# Changing a minibinder against NADH-quinone oxidoreductase subunit C

The target is NADH-quinone oxidoreductase subunit C from a Clostridia bacterium, or possibly one domain of it.

Target sequence: MDKYLAVEEVIAKLTAKYPEQVEAVAESLQPAVRVKPEALLPVMRDLKNEYKLDFLADLTAVDAGEEGFKGVYHVMSWQPYGMLRVEVPVPRNNPRLPSLADIWPAANVQEREAYDMFGIIYDGHPKLTRILLSDNFEGHPLRKDYQVASRRRAAGPEEV

Starting minibinder: MTDREEDAEILREIIEEMLAPIEENGDNSPRAREVRRIAARQIRRLARLLGLEELAERAERFL

Structure prediction before any mutation:
């Protein structure tokens, strides 16, 4: 019989330890917490080091429209099996998150992609620059202060 | 070495580090396979965006 990580107990411990920064996501079909950006680093270190959720399976961002952006992370344990979704709301007009690259090397490249796609700044990232090696993807199109040429325009003017 | 060449080396190394846990984990339970698949899909996508087709093919083996 496979053993399962008691992820609901992990959620309860996190909300007790960070009562003003962490809350359970009530209507999620999978276990999930919502975490304020200022608590992201200590929460993720706890998940990795104290609660066996030491595998970062993915790191993405979501454009939630007028509600801003949302960092989305899935951390997992192989044995005992467990998965926790972590969501971090980020304001549209100054989207910043702490970098997790010091916790998981896998976060490095995924944060650079989110930076490219959404313009989210990952504070503490060792090299937060454009990641795409081709001209197919550009810039920070979702940043509020991004006044930018479309992808077509950024490919360079070719006058005919 | 240029910035772009140094960056490409770093990015390749990171993708290889993302592959290592899913390639080295010996757990064949259905749930371990699910974790591996989620990670592999992300790795393949990132590797393809970076032009690292060999690494994308390595990830595809777990899909």
């Amino acid at each position: 019989m496979d053993k399962y990580l008691a992820v609901e107990e992990v959620i309860a411990k996190l909300t007790a330890k960070y009562p003003e920064q962490v809350e359970a996501v009530a209507e999620s079909l999978q276990p999930a917490v919502r975490v304020k950006p200022e608590a992201l680093l200590p929460v993720m270190r706890d998940l990795k080091n104290e609660y066996k959720l030491d595998f970062l399976a993915d790191l993405t961002a979501v454009d939630a429209g007028e509600e801003g952006f949302k960092g989305v992370y899935h951390v997992m344990s192989w044995q005992p099996y467990g998965m926790l979704r972590v969501e971090v709301p980020v304001p549209r007009n100054n989207p910043r998150l702490p970098s997790l690259a010091d916790i998981w090397p896998a976060a490095n490249v995924q944060e650079r992609e989110a930076y490219d796609m959404f313009g989210i700044i990952y504070d503490g990232h060792p090299k937060l620059t454009r990641i795409l090696l081709s001209d197919n993807f550009e810039g920070h199109p979702l940043r509020k202060d991004y006044q930018v040429a479309s992808r077509r325009r950024a490919a360079g003017p070719e006058e005919v | 070495m240029t910035d772009r060449e140094e960056d490409a080396e770093i990015l390749r190394e990171i993708i290889e580090e993302m592959l290592a846990p899913i390639e080295e984990n010996g757990d064949n339970s259905p749930r371990a396979r699910e974790v591996r698949r989620i990670a592999a899909r992300q790795i393949r996508r990132l590797a393809r965006l970076l032009g690292l087709e060999e690494l994308a093919e390595r990830a595809e083996r777990f899909l």

Nothing here has been measured: all structures and effects on binding are a model's predictions.

## 1. What does Leu11 to Arg do?

Each design changes the parent, the best binder so far, which at first is the starting sequence. Its Leu11, in the first helix, rests against the target's Val109 and Ile131.

Result: Predicted affinity decreases. Arginine gives up that packing and lies near the target's Arg112. Lost hydrophobic contact and repulsion between like charges probably outweigh new contacts from the binder's Asp27 and Ala32 to the target's Tyr81. Leu11 stays.

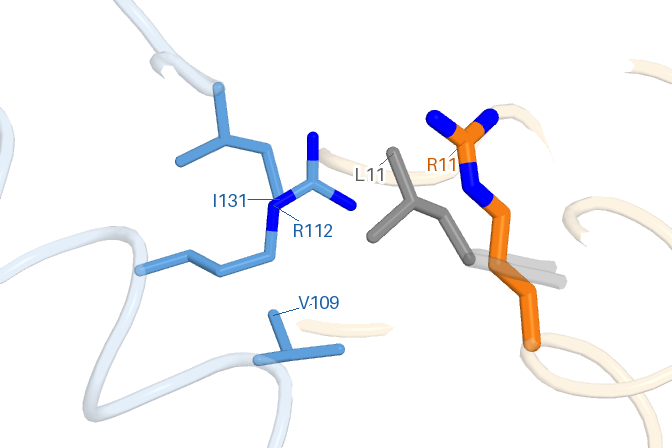
Leu11 to Arg near the target's Val109, Arg112 and Ile131, with the old side chain gray, the new one orange and target residues blue. The close-ups each come from a single predicted structure, whose polar contacts are dashed; some don't hold up in repeat predictions, and the text doesn't count them.

## 2. How does Ala32 to Gly fare?

Ala32, in the binder's second helix, only grazes the target's Trp78.

Result: The score is about level with the parent's. Glycine makes no steady target contact, while the binder's Ile14 picks up the target's Pro105. The alanine methyl group seems to contribute little, and the change is not adopted.

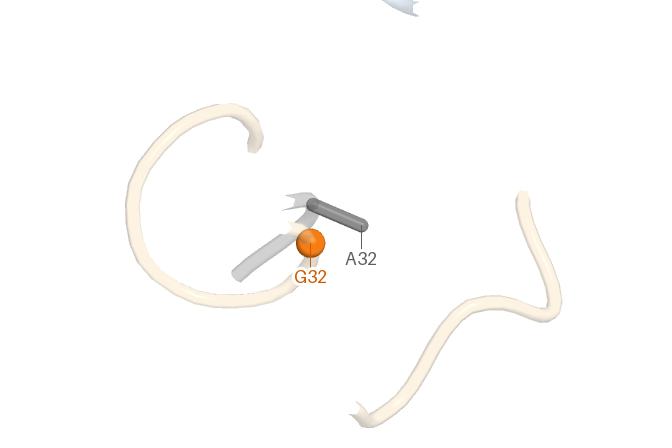
Ala32 to Gly, with the old binder laid onto the new pose and no target residue near enough to draw.

## 3. What follows from Ile22 to Val?

Ile22, in the binder's first helix, lies against the target's Trp78.

Result: The modelled interaction gets stronger. Valine meets the same tryptophan, so the contacts do not explain the gain. A branched hydrophobic side chain one carbon smaller may simply sit more comfortably beside the ring. This design becomes the parent.

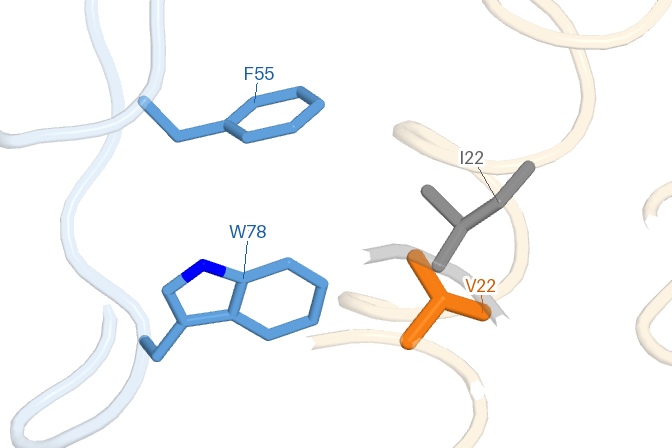
Ile22 to Val beside the target's Phe55 and Trp78.

## 4. What is the effect of Gln42 to Arg?

From the binder's second helix, Gln42 hydrogen-bonds to the target's Asp58 and Gln110.

Result: The design scores far below the parent. Arginine forms salt bridges with the target's Asp58 and Glu113, hydrogen-bonds to the Leu59 backbone, and both bonds to and packs against Gln110. Elsewhere, the binder's Asp7 pairs with the target's Lys127, while its Leu50 loses the target's Val109.

These mostly attractive contacts do not account for the drop. Possibly the larger side chain is costly to accommodate here. Gln42 is kept.

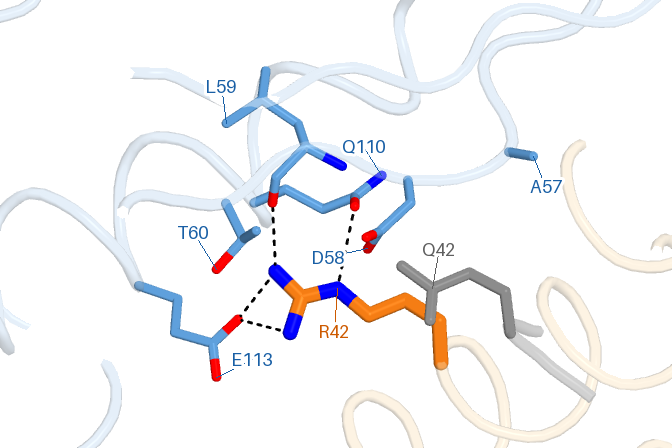
Gln42 to Arg among target residues including Asp58, Leu59, Gln110 and Glu113.

## 5. What happens with Val22 to Ser?

The parent's Val22 presents a small hydrophobic surface to the target's Trp78.

Result: Predicted affinity decreases sharply, and the binder can no longer be placed on the target with confidence. Serine is smaller still, and polar. Taken with isoleucine and valine, this suggests that the position tolerates trimming but needs nonpolar contact with the ring. Valine remains.

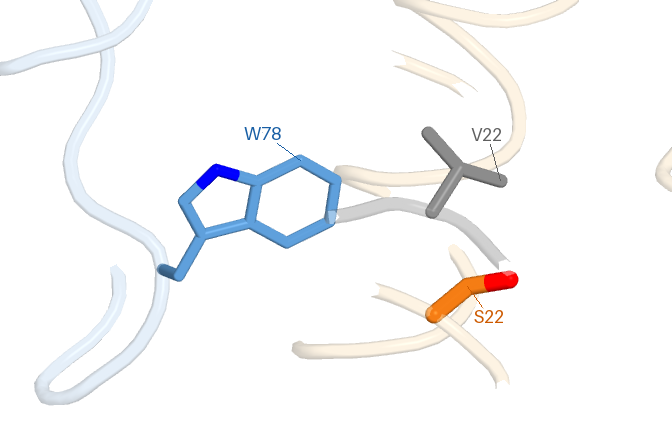
Val22 to Ser near the target's Trp78, with the variant laid onto the parent's pose.

## 6. How does Met18 to Leu compare?

Met18, in the binder's first helix, nestles against the target's Phe55 and Ala106.

Result: This design is far inferior by the score. Leucine reaches both of the same residues, leaving the loss unexplained by contacts alone. Methionine's flexible, unbranched chain may fit a space that a forked one fills poorly. The parent keeps Met18.

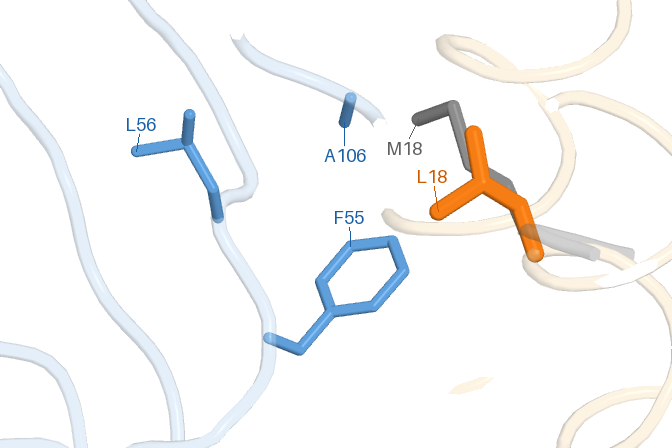
Met18 to Leu beside the target's Phe55, Leu56 and Ala106.

## 7. What comes of Asp27 to Leu?

Asp27 sits in the loop between the binder's helices and, in this parent, just brushes the target's Gln79.

Result: The modelled interaction gets weaker, even though leucine packs against Gln79. Aspartate often stabilizes turns and is well suited to water, so a hydrophobic replacement may cost the loop more than the contact returns. The change is dropped.

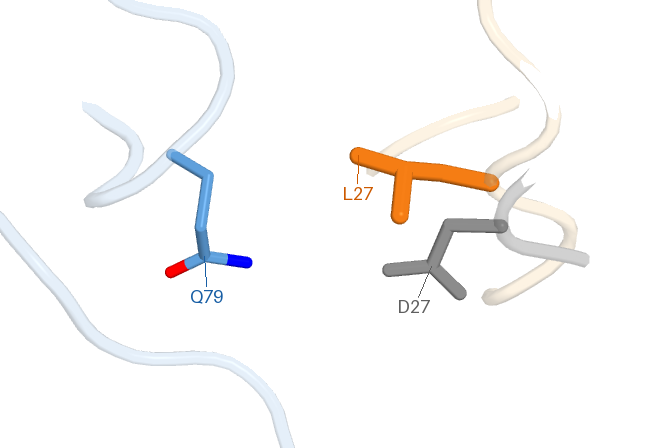
Asp27 to Leu next to the target's Gln79.

## 8. What does Leu49 to Met do?

Leu49, in the binder's second helix, leans on the target's Leu132.

Result: The change is predicted to boost binding. Methionine holds on to Leu132 and also packs against the target's Glu113. Its longer, slender chain probably spans the two better than leucine can. Met49 is carried forward alongside Val22.

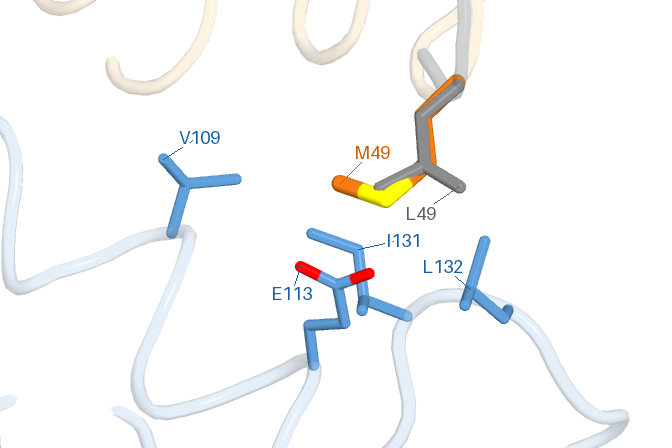
Leu49 to Met among the target's Val109, Glu113, Ile131 and Leu132.

## 9. What happens with Ser29 to Trp?

Ser29, in the binder's loop, makes only glancing contact with the target's Lys3.

Result: Predicted affinity decreases a great deal. Tryptophan hardly touches Lys3 either. The binder's Asn25 gains contact with the target's Trp78, but its Pro21 loses that ring and its Met18 loses the target's Phe55. The bulky residue may disturb the loop and shift the first helix while adding little of its own. Ser29 stays.

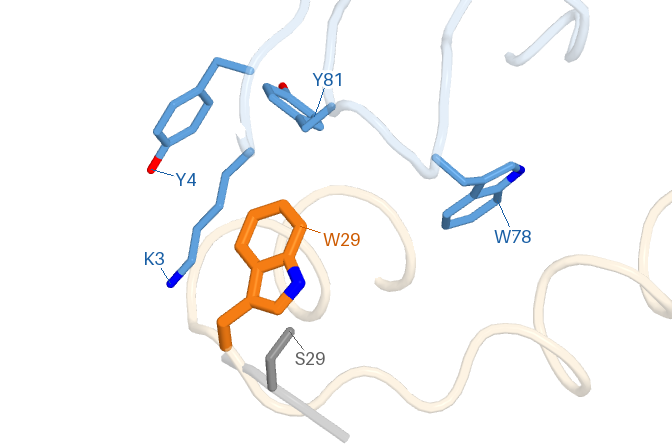
Ser29 to Trp near the target's Lys3, Tyr4, Trp78 and Tyr81.

## 10. How does Val35 to Leu fare?

Val35, in the binder's second helix, sits against the target's Met76, Trp78 and Tyr81.

Result: The design scores above the parent. Leucine keeps the same partners, and the binder's Asn25 gains a hydrogen bond to the target's Tyr81. Leucine plausibly fills this largely aromatic patch more fully, and it generally suits a helix better than valine. The new parent carries Val22, Leu35 and Met49.

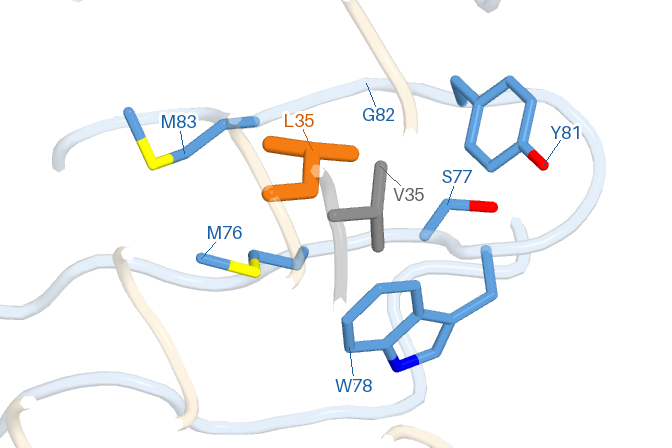
Val35 to Leu among target residues including Met76, Trp78 and Tyr81.

## 11. What follows from Glu17 to Val?

Glu17, in the binder's first helix, is at the fringe of contact with the target's Pro105.

Result: Predicted affinity is essentially unchanged. Valine is just as marginal a neighbor of Pro105, so its hydrophobic surface apparently finds little to cover. The parent stands.

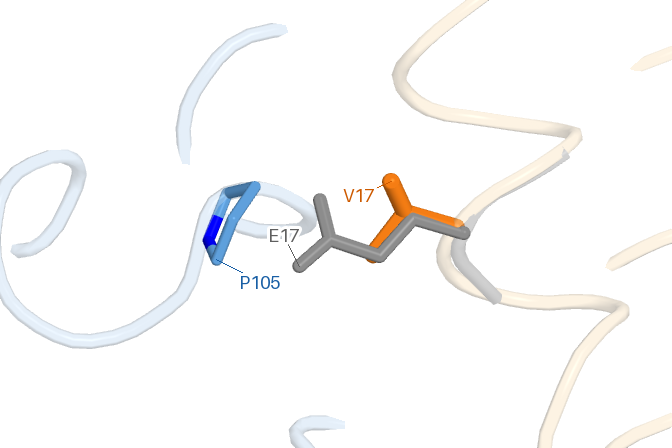
Glu17 to Val near the target's Pro105.

## 12. What is the effect of Ala39 to Gln?

Ala39, in the binder's second helix, tucks against the target's Phe55 and Trp78.

Result: The change is predicted to diminish binding severely, and no reliable arrangement of the complex emerges. Where a methyl group already reaches the aromatic rings, there is probably no room for a long polar side chain. Ala39 is retained.

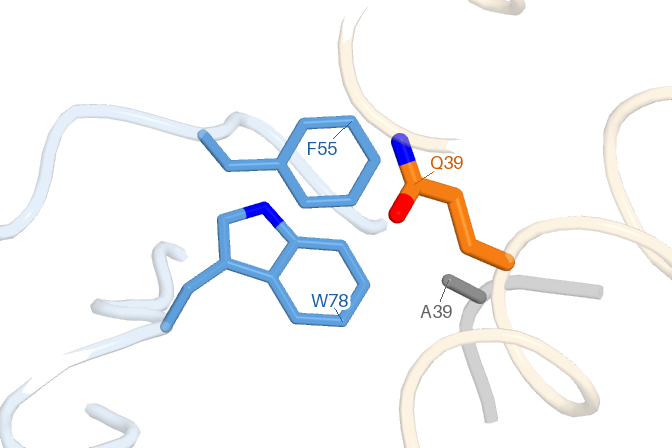
Ala39 to Gln beside the target's Phe55 and Trp78.

## 13. How does Glu17 to Asp compare?

This change shortens the binder's Glu17, which skims the target's Pro105, while preserving its charge.

Result: The design roughly ties with the parent. Aspartate has no lasting contact with the target. Since valine also made little difference, neither charge nor length appears to matter much here. Glu17 stays.

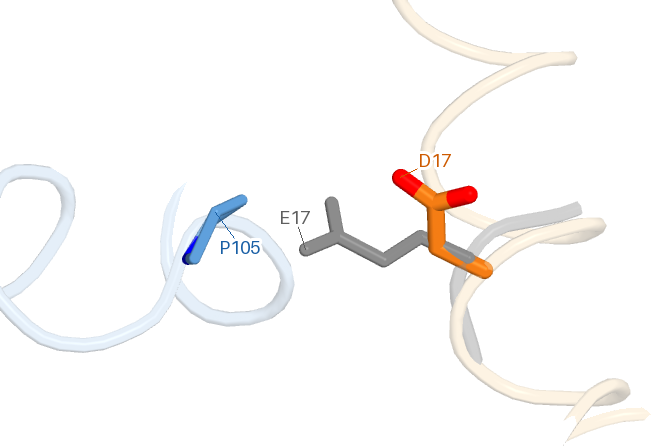
Glu17 to Asp near the target's Pro105.

## 14. What comes of Met49 to Trp?

The parent's Met49 lies across the target's Glu113 and Leu132.

Result: The design is inferior by the score. Tryptophan packs against the target's Glu113, Asp116, Met117 and Ile131 but leaves Leu132. The binder's Gln42 gains packing against the target's Asp58, while its Met18 loses the target's Phe55. The position seems to reward methionine's flexible reach, whereas a broad, rigid ring may tilt the binder. Met49 is kept.

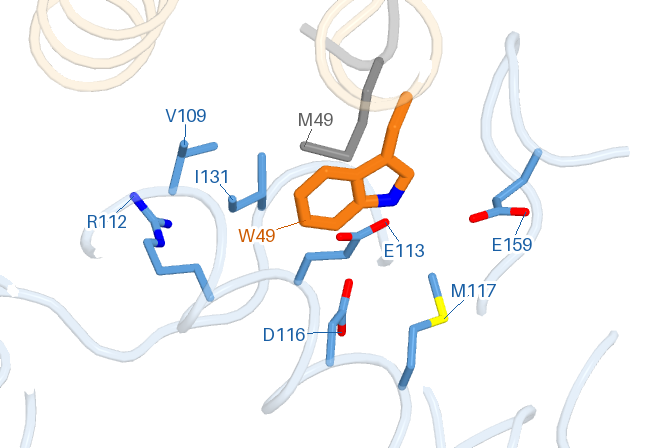
Met49 to Trp among target residues including Glu113, Asp116, Met117 and Ile131.

## 15. What does Gln42 to Tyr do?

The binder's Gln42 makes hydrogen bonds with the target's Asp58 and Gln110.

Result: The modelled interaction gets much weaker. Tyrosine packs against the target's Ala57, Asp58 and Gln110 without those bonds. The binder's Leu11 and Ile14 also lose the target's Ile131 and Asn108, respectively. Arginine and tyrosine are both larger than glutamine, which points to a polar site with limited space. Gln42 remains.

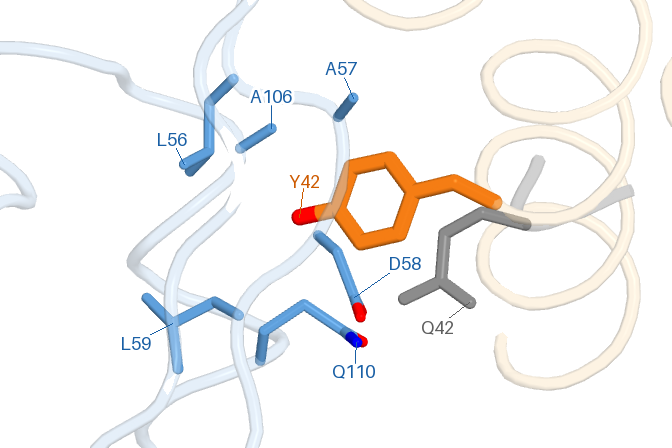
Gln42 to Tyr among target residues including Ala57, Asp58 and Gln110.

## 16. What happens with Ile38 to Val?

Ile38, in the binder's second helix, rests on the target's Met76 and Met83.

Result: Predicted affinity holds about steady. Valine only grazes those methionines and the target's Ala57, which suggests that close packing here adds little. The parent keeps Ile38.

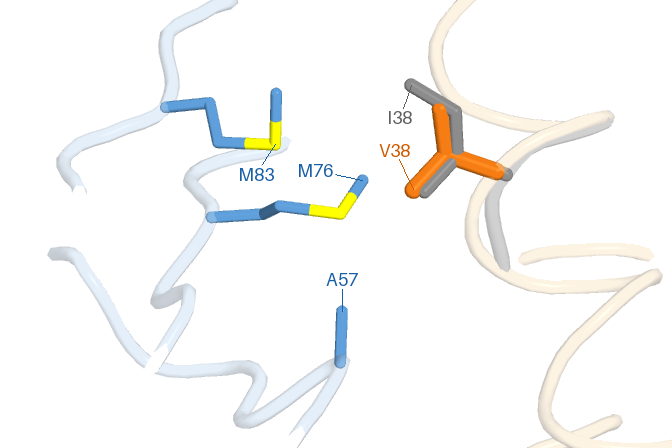
Ile38 to Val near the target's Ala57, Met76 and Met83.

## 17. How does Asp7 to Asn fare?

Asp7, in the binder's first helix, forms a salt bridge with the target's Arg112.

Result: The design scores below the parent. Asparagine offers Arg112 only a hydrogen bond, and the binder's Leu11 slips off the target's Ile131. Because the two side chains are so alike in shape, the missing negative charge is the likely cause. Asp7 stays.

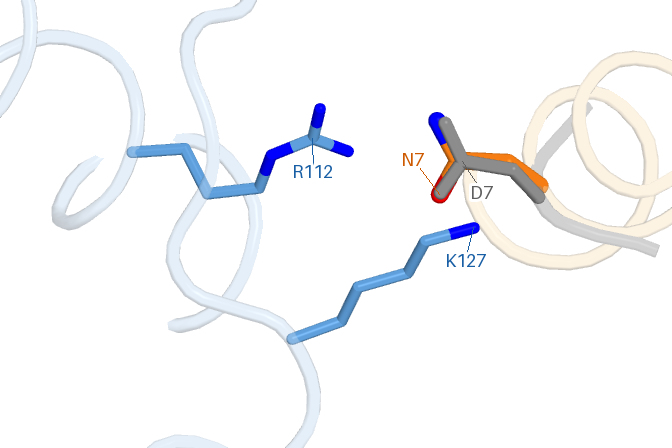
Asp7 to Asn near the target's Arg112 and Lys127.

## Which design is best, and what does this target want?

The best is design 10, which combines Ile22 to Val, Leu49 to Met and Val35 to Leu. It scores far above the starting binder, and its interface is predicted with confidence.

Final sequence: MTDREEDAEILREIIEEMLAPVEENGDNSPRARELRRIAARQIRRLARMLGLEELAERAERFL

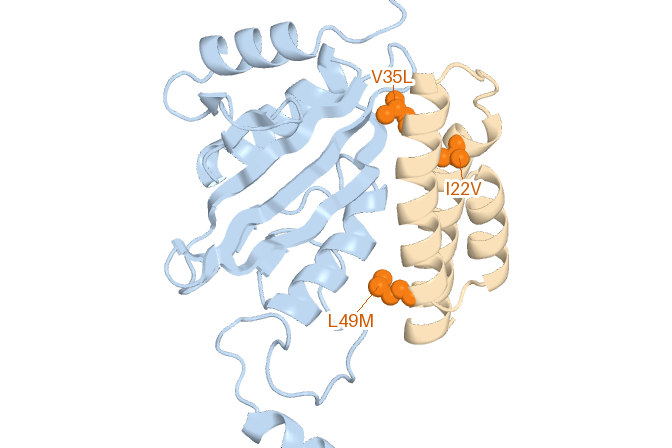
The final complex, with the target pale blue, the binder pale orange and the side chains that differ from the start as orange spheres.

The predictions favor closely fitted nonpolar side chains against the target's Phe55, Trp78 and Tyr81. On the binder, that means flexible methionine at 18, compact valine at 22, leucine at 35 and small alanine at 39. At the target's Val109, Ile131 and Leu132, they favor hydrophobic cover from the binder's Leu11 and Met49, with the untested Leu50 packing alongside.

The preferred polar contacts are a negative charge at binder position 7, facing the target's Arg112, and glutamine at 42, bonding to the target's Asp58 and Gln110. The binder's Arg45 also pairs with the target's Glu113 but was never varied. Binder positions 17, 32 and 38 tolerate the changes tried.

The predictions argue against a positive charge near the target's Arg112, polar residues at binder positions 22 and 39, leucine at 18, extra bulk at 42, tryptophan at 49, and large hydrophobic residues at loop positions 27 and 29. On this surface, they favor modest adjustments of fit over larger side chains that merely touch more of the target.